Tuning a minibinder against a group 1 truncated hemoglobin

The binder covers a mostly helical surface on a group 1 truncated hemoglobin from Alphaproteobacteria, where hydrophobic side chains lie among polar and charged ones. The binder itself is a helical protein of 64 residues.

Target sequence: MLLTATLSLLLMQQAPAENVDWDAEFGVEEVERDPATGEIPVEPYEQNNENAGAKPFTGDDMAETFGGRDGIRQIAERFVEINFADPRIQGIFAGHDEVRLRRTIFEQFCYILNAGCDYTGRDMKSSHEGLGSRKSDLNAIVENLQQAMREQDVPFAAQNRFLSKLAPMSRDVINR

Starting binder sequence: SEEDRQEQRILRAAYIEYEQIVDEGGDAKEKLKEVEEIMKKKPKLAQTPEFQELYQKAKALAAQ

Backbone model:
């Protein structure tokens, strides 16, 4: 349950835009994006690194193992790409702003891996777990993250060490 | 196969729990017993390099 909650909250905290453009009379209009960021605007919220949902590693070893900021960015962006294309969980991500998720997921990983980022996304604790989150959905999300890390040659031990930060209370989910 | 996927989930969960014990504390000797029970129940998984890595780490942690 807590492994489930942590990963679900971190990945689905970016709620769909609630502002539907009702002035469209013919066909589909694009949702307006901020020209500076490419992101759909969200309501203001208090930014705090604790919103990332885990305490960071200390030292440089994990960040270096993940390939520094450039490697971490590639992992985060690939992870988002895989999730949006994965039919097992694509419905969970539908309606979310992929551009914003690429940035906020990168910031989260970068902050937790201690690679020198601040996290500016939403607070995981104030969000409700996504409806329909199942053990099978979380398995798929973790598999997709492991694929992204494997593609960047992150050793299996380092993958699991990072995953342990994303799922700090995973004992309730492990079947004995 | 489905068996292979189940075994990978077992390995991942066991490895993550090991890392949580390293980071937050916990009963390292009990964890080693759990890893040894997995070895008995899942001999194919036990032969993999990834599982053997976990086993050696769990032994080292329990010896501290």
């Amino acid at each position: 349950m807590l492994l489930t909650a942590t990963l679900s909250l971190l990945l689905m905290q970016q709620a769909p835009a609630e502002n539907v453009d009702w002035d469209a009379e013919f066909g589909v209009e694009e949702v307006e994006r901020d020209p500076a960021t490419g992101e759909i605007p969200v309501e203001p919220y208090e930014q705090n690194n604790e919103n990332a949902g885990a305490k960071p590693f200390t030292g440089d070893d994990m960040a270096e193992t993940f390939g520094g900021r450039d490697g971490i960015r590639q992992i985060a962006e690939r992870f988002v790409e895989i999730n949006f294309a994965d039919p097992r969980i694509q419905g969970i991500f539908a309606g979310h702003d992929e551009v914003r998720l690429r940035r906020t997921i990168f910031e989260q990983f970068c902050y937790i891996l201690n690679a020198g980022c601040d996290y500016t996304g939403r607070d995981m604790k104030s969000s409700h777990e996504g409806l329909g989150s199942r053990k099978s959905d979380l398995n798929a999300i973790v598999e997709n993250l492991q694929q992204a890390m494997r593609e960047q040659d992150v050793p299996f031990a380092a993958q699991n060490r990072f995953l342990s930060k994303l799922a700090p209370m995973s004992r309730d989910v492990i079947n004995r | 196969s489905e068996e292979d996927r189940q075994e990978q989930r077992i390995l991942r969960a066991a490895y993550i729990e090991y890392e949580q014990i390293v980071d937050e504390g916990g009963d390292a000797k009990e964890k080693l017993k759990e890893v040894e029970e997995i070895m008995k129940k899942k001999p194919k998984l036990a032969q993999t390099p990834e599982f053997q890595e976990l086993y050696q780490k769990a032994k080292a942690l329990a010896a501290q």

All structures and outcomes here are computed predictions, and none has been checked by experiment. Each variant carries mutations in the binder and is compared with its parent, the best design up to that point.

Problem. Are p.Tyr15Thr and p.Glu17Arg together harmful or helpful to the complex?

Solution. Very harmful, the prediction says. In the binder's first helix, Tyr15 rests against target Phe156, Ala157 and Asn160, while Glu17 has no lasting contact. The variant cannot be placed reliably on the target. Losing the aromatic ring is a plausible cause, though the two mutations are not separated.

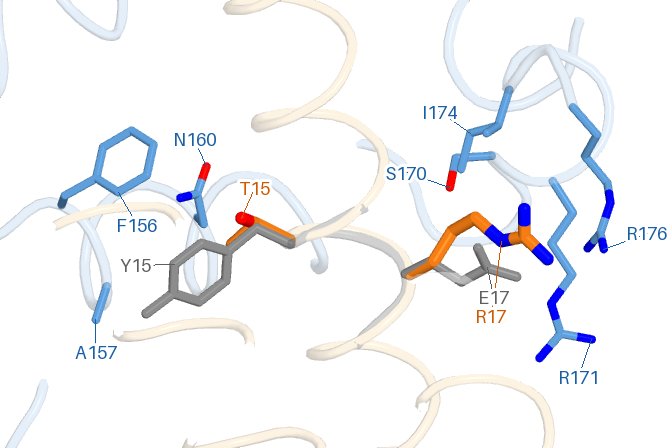
Mutations p.Tyr15Thr and p.Glu17Arg are overlaid on the parent's pose, with old side chains gray, new ones orange, and target residues including Phe156, Asn160 and Arg171 blue. Dashes in these pictures mark polar contacts in a single prediction; the text goes by what most predictions agree on, which may be fewer bonds.

Problem. After p.Tyr15Val alone, does binding to the target go down?

Solution. Yes, predicted binding drops sharply, and no dependable bound arrangement emerges. Valine is hydrophobic but short and branched, so it probably cannot span target Phe156, Ala157 and Asn160 as tyrosine does.

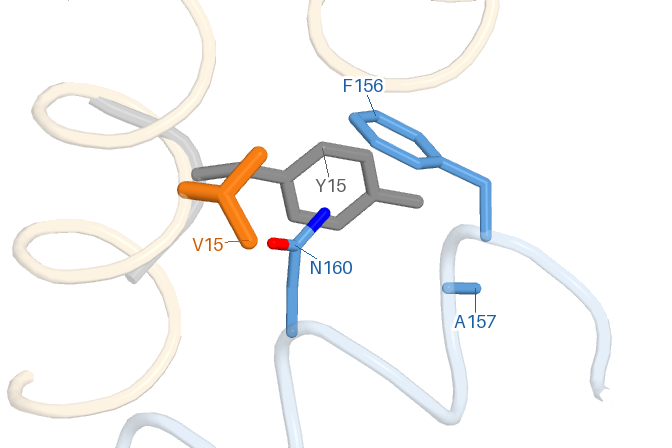
Mutation p.Tyr15Val is overlaid on the parent's pose beside target Phe156, Ala157 and Asn160.

Problem. Do p.Arg12Lys and p.Glu17Ile affect how the binder binds?

Solution. They seem to: modelled binding weakens greatly. Binder Arg12, in the first helix, hydrogen-bonds to target Asn139 and lies against target Val142 and Leu163, whereas binder Glu17 has no steady partner. Lysine keeps the charge but lacks arginine's flat, hydrogen-bonding guanidinium group. That may matter, although the variant's placement is too uncertain to show it.

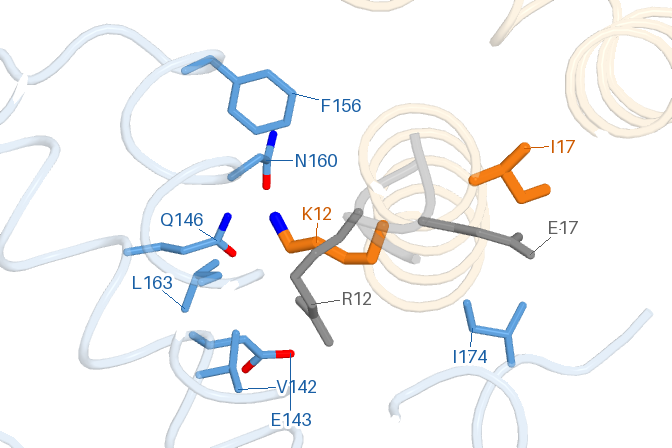
Mutations p.Arg12Lys and p.Glu17Ile are overlaid on the parent's pose near target Val142, Gln146 and Leu163.

Problem. Does p.Arg12Phe with p.Asp23Thr make a weaker binder?

Solution. Yes, a much weaker one is predicted, with no clear docking position. Phenylalanine offers hydrophobic bulk but cannot replace arginine's hydrogen bond to target Asn139. Binder Asp23 only grazes target Phe57 and Ser164 in the parent, so position 12 is the likelier cause.

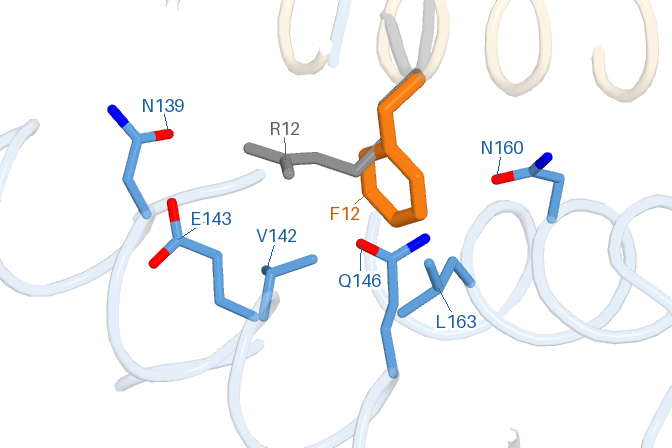
Mutation p.Arg12Phe is overlaid on the parent's pose near target Asn139, Val142 and Leu163.

Problem. Do p.Arg12Ile and p.Glu24Asp harm or help the complex?

Solution. They harm it badly in the prediction, leaving its geometry unresolved. Isoleucine might suit target Val142 and Leu163, but it lacks arginine's reach and polar tip. Binder Glu24 has no regular contact to lose, which again points to Arg12 without isolating it.

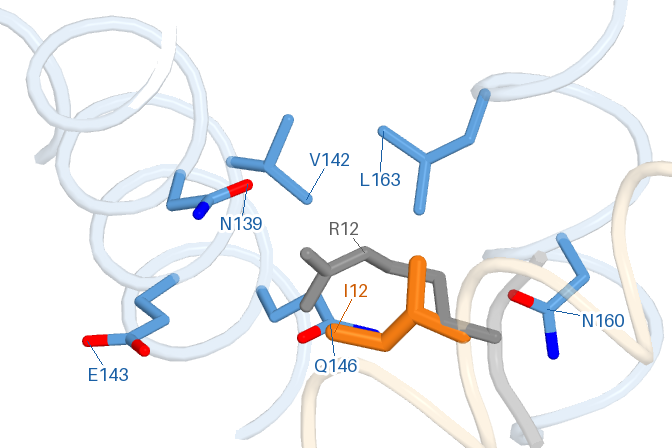
Mutation p.Arg12Ile is shown with target Asn139, Val142 and Leu163.

Problem. After p.Ile21Pro, does binding fall?

Solution. Yes, computed binding falls steeply, and the binder finds no convincing position. Binder Ile21 has no steady contact with the target, but it belongs to the first helix. Proline cannot donate a backbone hydrogen bond and may distort the helix that presents most of the contact residues.

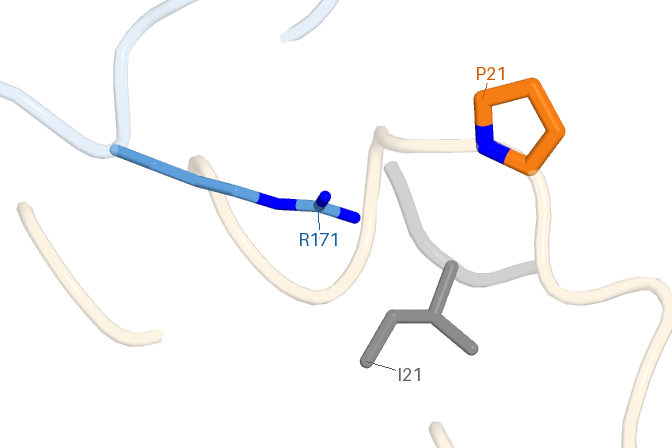
Mutation p.Ile21Pro is overlaid on the parent's pose with target Arg171.

Problem. Do p.Tyr15Thr and p.Glu19Val have any effect on binding?

Solution. Apparently so: predicted binding is far weaker, with no trustworthy placement. The variant removes both the ring beside target Phe156 and the glutamate lying against positively charged target Arg161. Either loss could contribute, and since shrinking binder residue 15 is damaging by itself, the cost at position 19 is unknown.

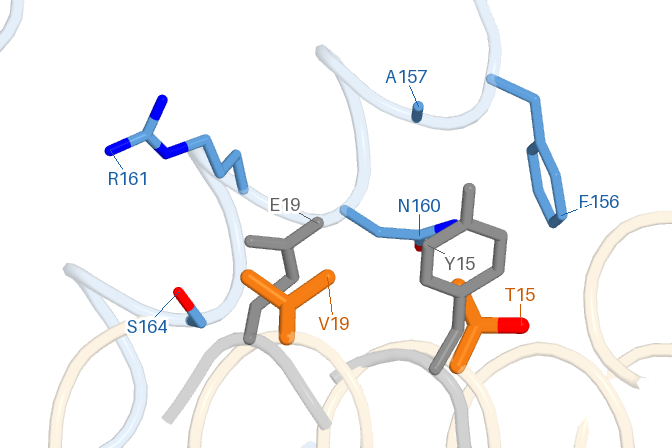
Mutations p.Tyr15Thr and p.Glu19Val are shown with target Phe156, Asn160 and Arg161.

Problem. Might p.Glu53Leu make this a weaker binder?

Solution. Yes, far weaker by prediction. Binder Glu53, in the fourth helix, only brushes target Phe156 and Ala157, and the leucine variant cannot be docked with confidence. Such light contacts do not explain so large a loss.

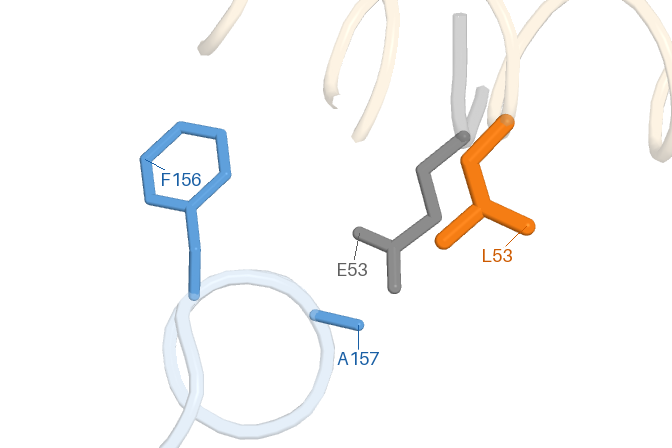
Mutation p.Glu53Leu is shown with target Phe156 and Ala157.

Problem. Is p.Leu11Asp with p.Lys57Phe harmful or helpful?

Solution. Strongly harmful in the model, which gives no reliable complex. In the parent, first-helix Leu11 sits against target Phe156, and fourth-helix Lys57 skims target Ala157. A short, charged aspartate is probably a poor partner for the phenyl ring, though the second mutation may share the blame.

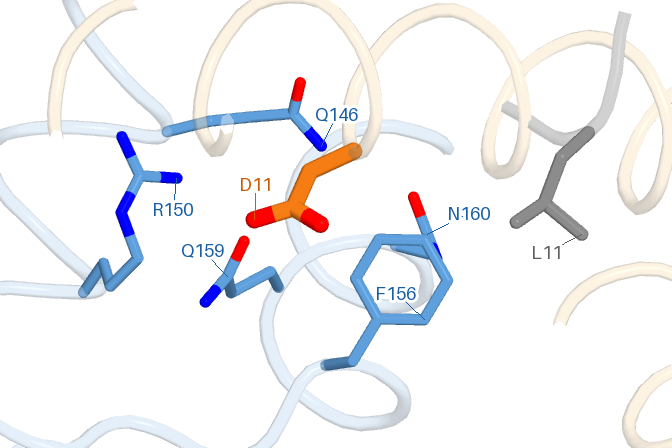
Mutation p.Leu11Asp is overlaid on the parent's pose near target Gln146, Arg150 and Phe156.

Problem. After p.Gln20Glu and p.Lys57Asn, does binding go down?

Solution. Yes, predicted binding goes down a long way. Binder Gln20, in the first helix, lightly touches target Ser164, Ala167 and Pro168, while glutamate there forms a salt bridge with target Arg171. Binder Asn57 loses lysine's faint contact with target Ala157. The contacts do not account for the drop, and a new salt bridge evidently guarantees nothing.

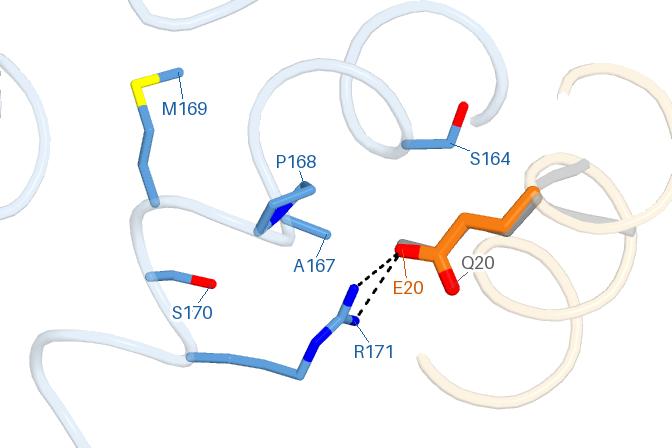
Mutation p.Gln20Glu is shown with target Ser164, Ala167, Pro168 and Arg171.

Problem. Does p.Tyr15Trp affect how the binder binds?

Solution. It seems to: predicted binding improves, and this variant replaces the starting design as parent. Tryptophan meets the same target residues as tyrosine, namely Phe156, Ala157 and Asn160. Its larger ring system probably covers them more fully, which fits the poor results with valine and threonine.

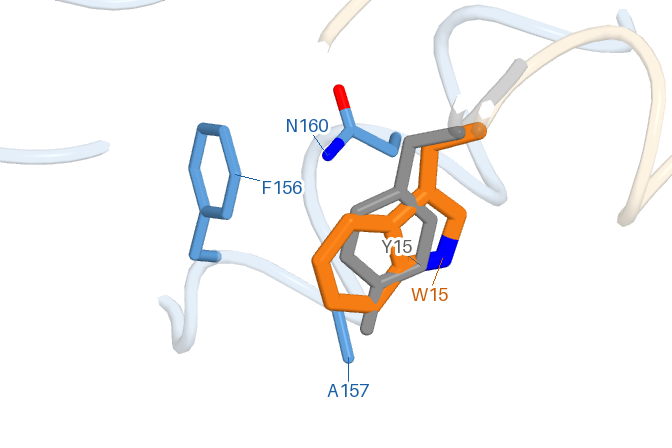
Mutation p.Tyr15Trp is shown with target Phe156, Ala157 and Asn160.

Problem. Do p.Gln20Ile and p.Glu50Asn make a weaker binder?

Solution. No, a stronger one is predicted, and both mutations are carried forward. In the parent, Gln20 hydrogen-bonds to the backbone of target Ser164, whereas isoleucine just brushes target Ser164 and Ala167. Binder residue 50, in the fourth helix, stays against target Phe156 but loses its charge, and binder Asp23 gains a salt bridge with target Lys165. A neutral neighbor may suit the phenyl ring, but neither mutation can be credited alone.

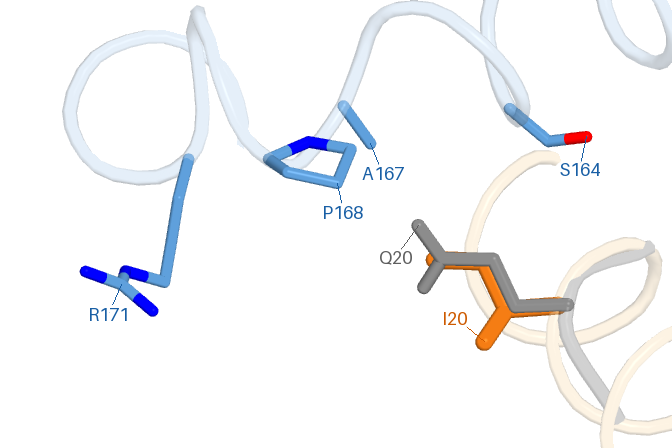
Mutation p.Gln20Ile is shown with target Ser164, Ala167 and Pro168.

Problem. Are p.Gln6Glu, p.Val22Lys, p.Lys31Leu and p.Lys57Arg together harmful or helpful?

Solution. Helpful, according to the prediction, and all four pass into the new parent. Binder positions 6, 22 and 31 have no steady target contact before or after, while Arg57 gains a light touch on target Ala157. Binder Asp23 switches its salt bridge from target Lys165 to target Arg161. The benefit may be indirect and cannot be assigned to one mutation.

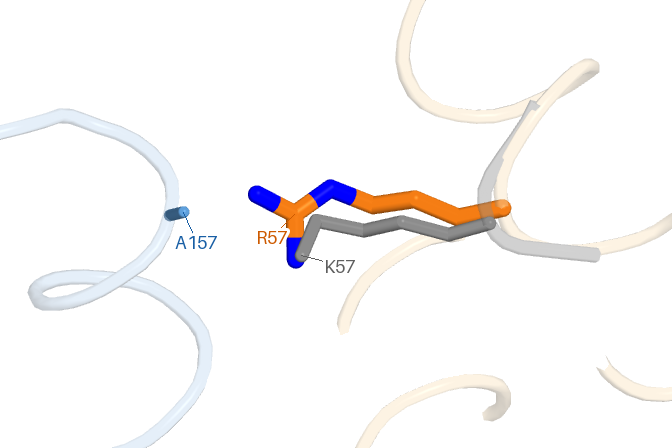
Mutation p.Lys57Arg is shown with target Ala157.

Problem. After p.Glu17Gln, p.Asp23Ser, p.Glu34Leu and p.Arg57Gln, does binding decline?

Solution. Yes, modelled binding declines greatly, so the parent stays. Binder Ser23 loses the salt bridge with target Arg161, and binder Gln57 loses touch with target Ala157. Binder residue 17 trades a glancing contact with target Arg171 for one with Met169, while Leu34, in the binder's second helix, newly meets target Ile174. The lost charge pair is a reasonable suspect among the four changes.

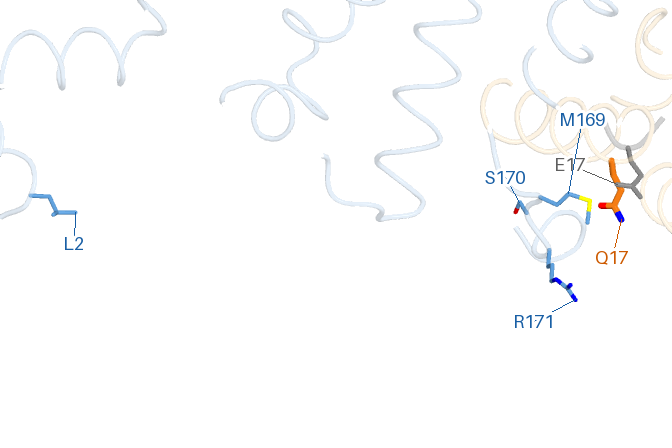
Mutation p.Glu17Gln is shown with target Met169, Ser170 and Arg171.

Problem. Do p.Ala13His, p.Ile16Thr, p.Glu34Met and p.Val35Met alter binding?

Solution. They appear to: computed binding weakens, and the parent is kept. Binder His13 gains a hydrogen bond to the backbone of target Ser170 and leans on target Arg171 and Ile174. Binder Met34 also reaches that isoleucine, position 35 stays out of contact, and binder Arg5 gains a salt bridge with target Glu143. Binder Thr16 keeps isoleucine's contacts with target Asn160, Leu163 and Ser164, but being smaller and more polar, it may fit poorly enough to outweigh these additions.

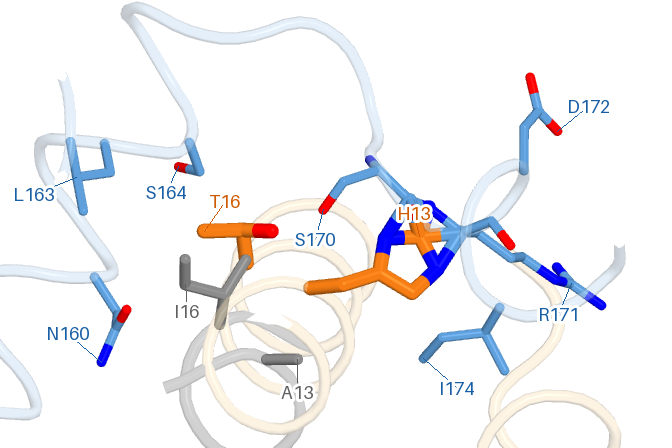
Mutations p.Ile16Thr and p.Ala13His are shown with target Leu163, Ser164, Ser170 and Ile174.

Problem. Would p.Trp15Tyr with p.Asn50Glu give a weaker binder?

Solution. Yes, a much weaker one in the prediction, so neither reversion is kept. Both residues still meet target Phe156, tyrosine retains target Ala157 and Asn160, and binder Arg5 pairs with target Glu143. The result agrees with the earlier preference for tryptophan and suggests that how a patch is covered matters even when the partners stay the same. The share due to position 50 is uncertain.

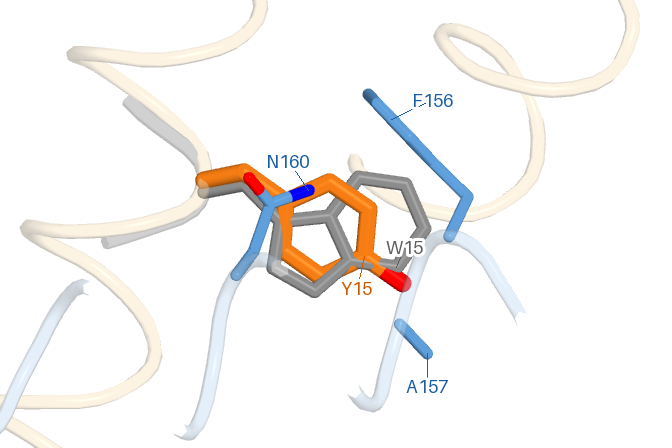
Mutation p.Trp15Tyr is shown with target Phe156, Ala157 and Asn160.

Problem. Do p.Arg5Lys, p.Ala14Gln, p.Ile20Gln and p.Glu34Arg harm or help the complex?

Solution. They are predicted to harm it, and the parent stands. Binder Lys5 avoids arginine's close approach to target Arg88, but binder Arg34 creates another like-charge encounter, with target Arg171. Binder Gln20 rests on target Ser164 and regains the hydrogen bond to its backbone, while position 14 remains out of contact. The new repulsion may contribute, though the whole binder shifts, which obscures the cause.

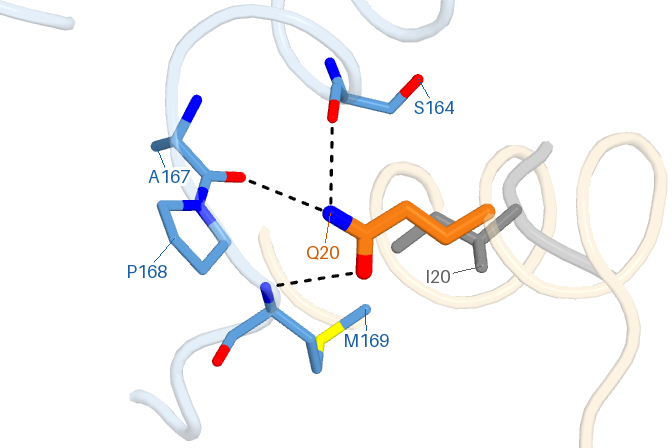
Mutation p.Ile20Gln is shown with target Ser164, Ala167 and Pro168.

Problem. After p.Arg9Gln, does binding go down?

Solution. No, predicted binding stays about level, and the parent is retained. Glutamine at this first-helix position lies against target Asn139 as arginine does, so the charge seems dispensable. Binder Arg5 gains a salt bridge with target Glu143, and binder Arg12 a hydrogen bond to target Asn139, without a clear net benefit.

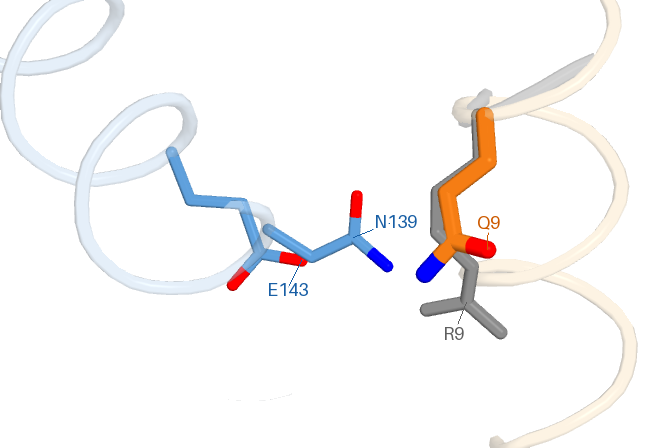
Mutation p.Arg9Gln is shown with target Asn139 and Glu143.

The best design overall carries p.Gln6Glu, p.Tyr15Trp, p.Gln20Ile, p.Val22Lys, p.Lys31Leu, p.Glu50Asn and p.Lys57Arg. It is predicted to be far better than the start, and its interface is modelled with confidence.

Final binder sequence: SEEDREEQRILRAAWIEYEIIKDEGGDAKELLKEVEEIMKKKPKLAQTPNFQELYQRAKALAAQ

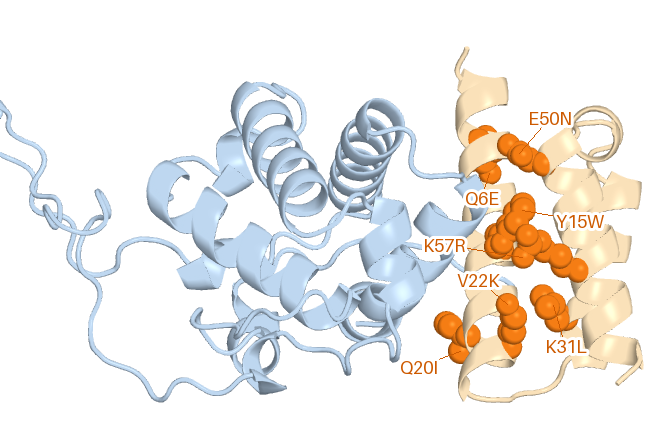
The final complex is shown with the target pale blue, the binder pale orange, and side chains that differ from the start as orange spheres.

The predictions favor a binder whose first helix carries most of the interface. The clearest preference is a large aromatic residue at binder position 15, with tryptophan the best tried, over target Phe156, Ala157 and Asn160. Hydrophobic Leu11 and neutral Asn50 of the binder flank the same phenyl ring. Binder Arg12 lies along target Val142 and Leu163 and, in the final design, hydrogen-bonds to target Gln146. Hydrophobic Ile16 and Ile20 of the binder sit near target Ser164, and its acidic Glu19 and Asp23 face target Arg161. Support for these choices beyond position 15 comes from combined mutations and is less certain, while position 9 accepts either arginine or glutamine.

In the binder, the predictions argue against small side chains at 15, proline within the first helix and leucine at 53. More tentatively, they discourage replacing Arg12 or Asp23, and placing an acid at 11 or 20, threonine at 16, or a positive charge near target Arg171. They give no reason to trade the central packing for extra salt bridges or contacts at the rim.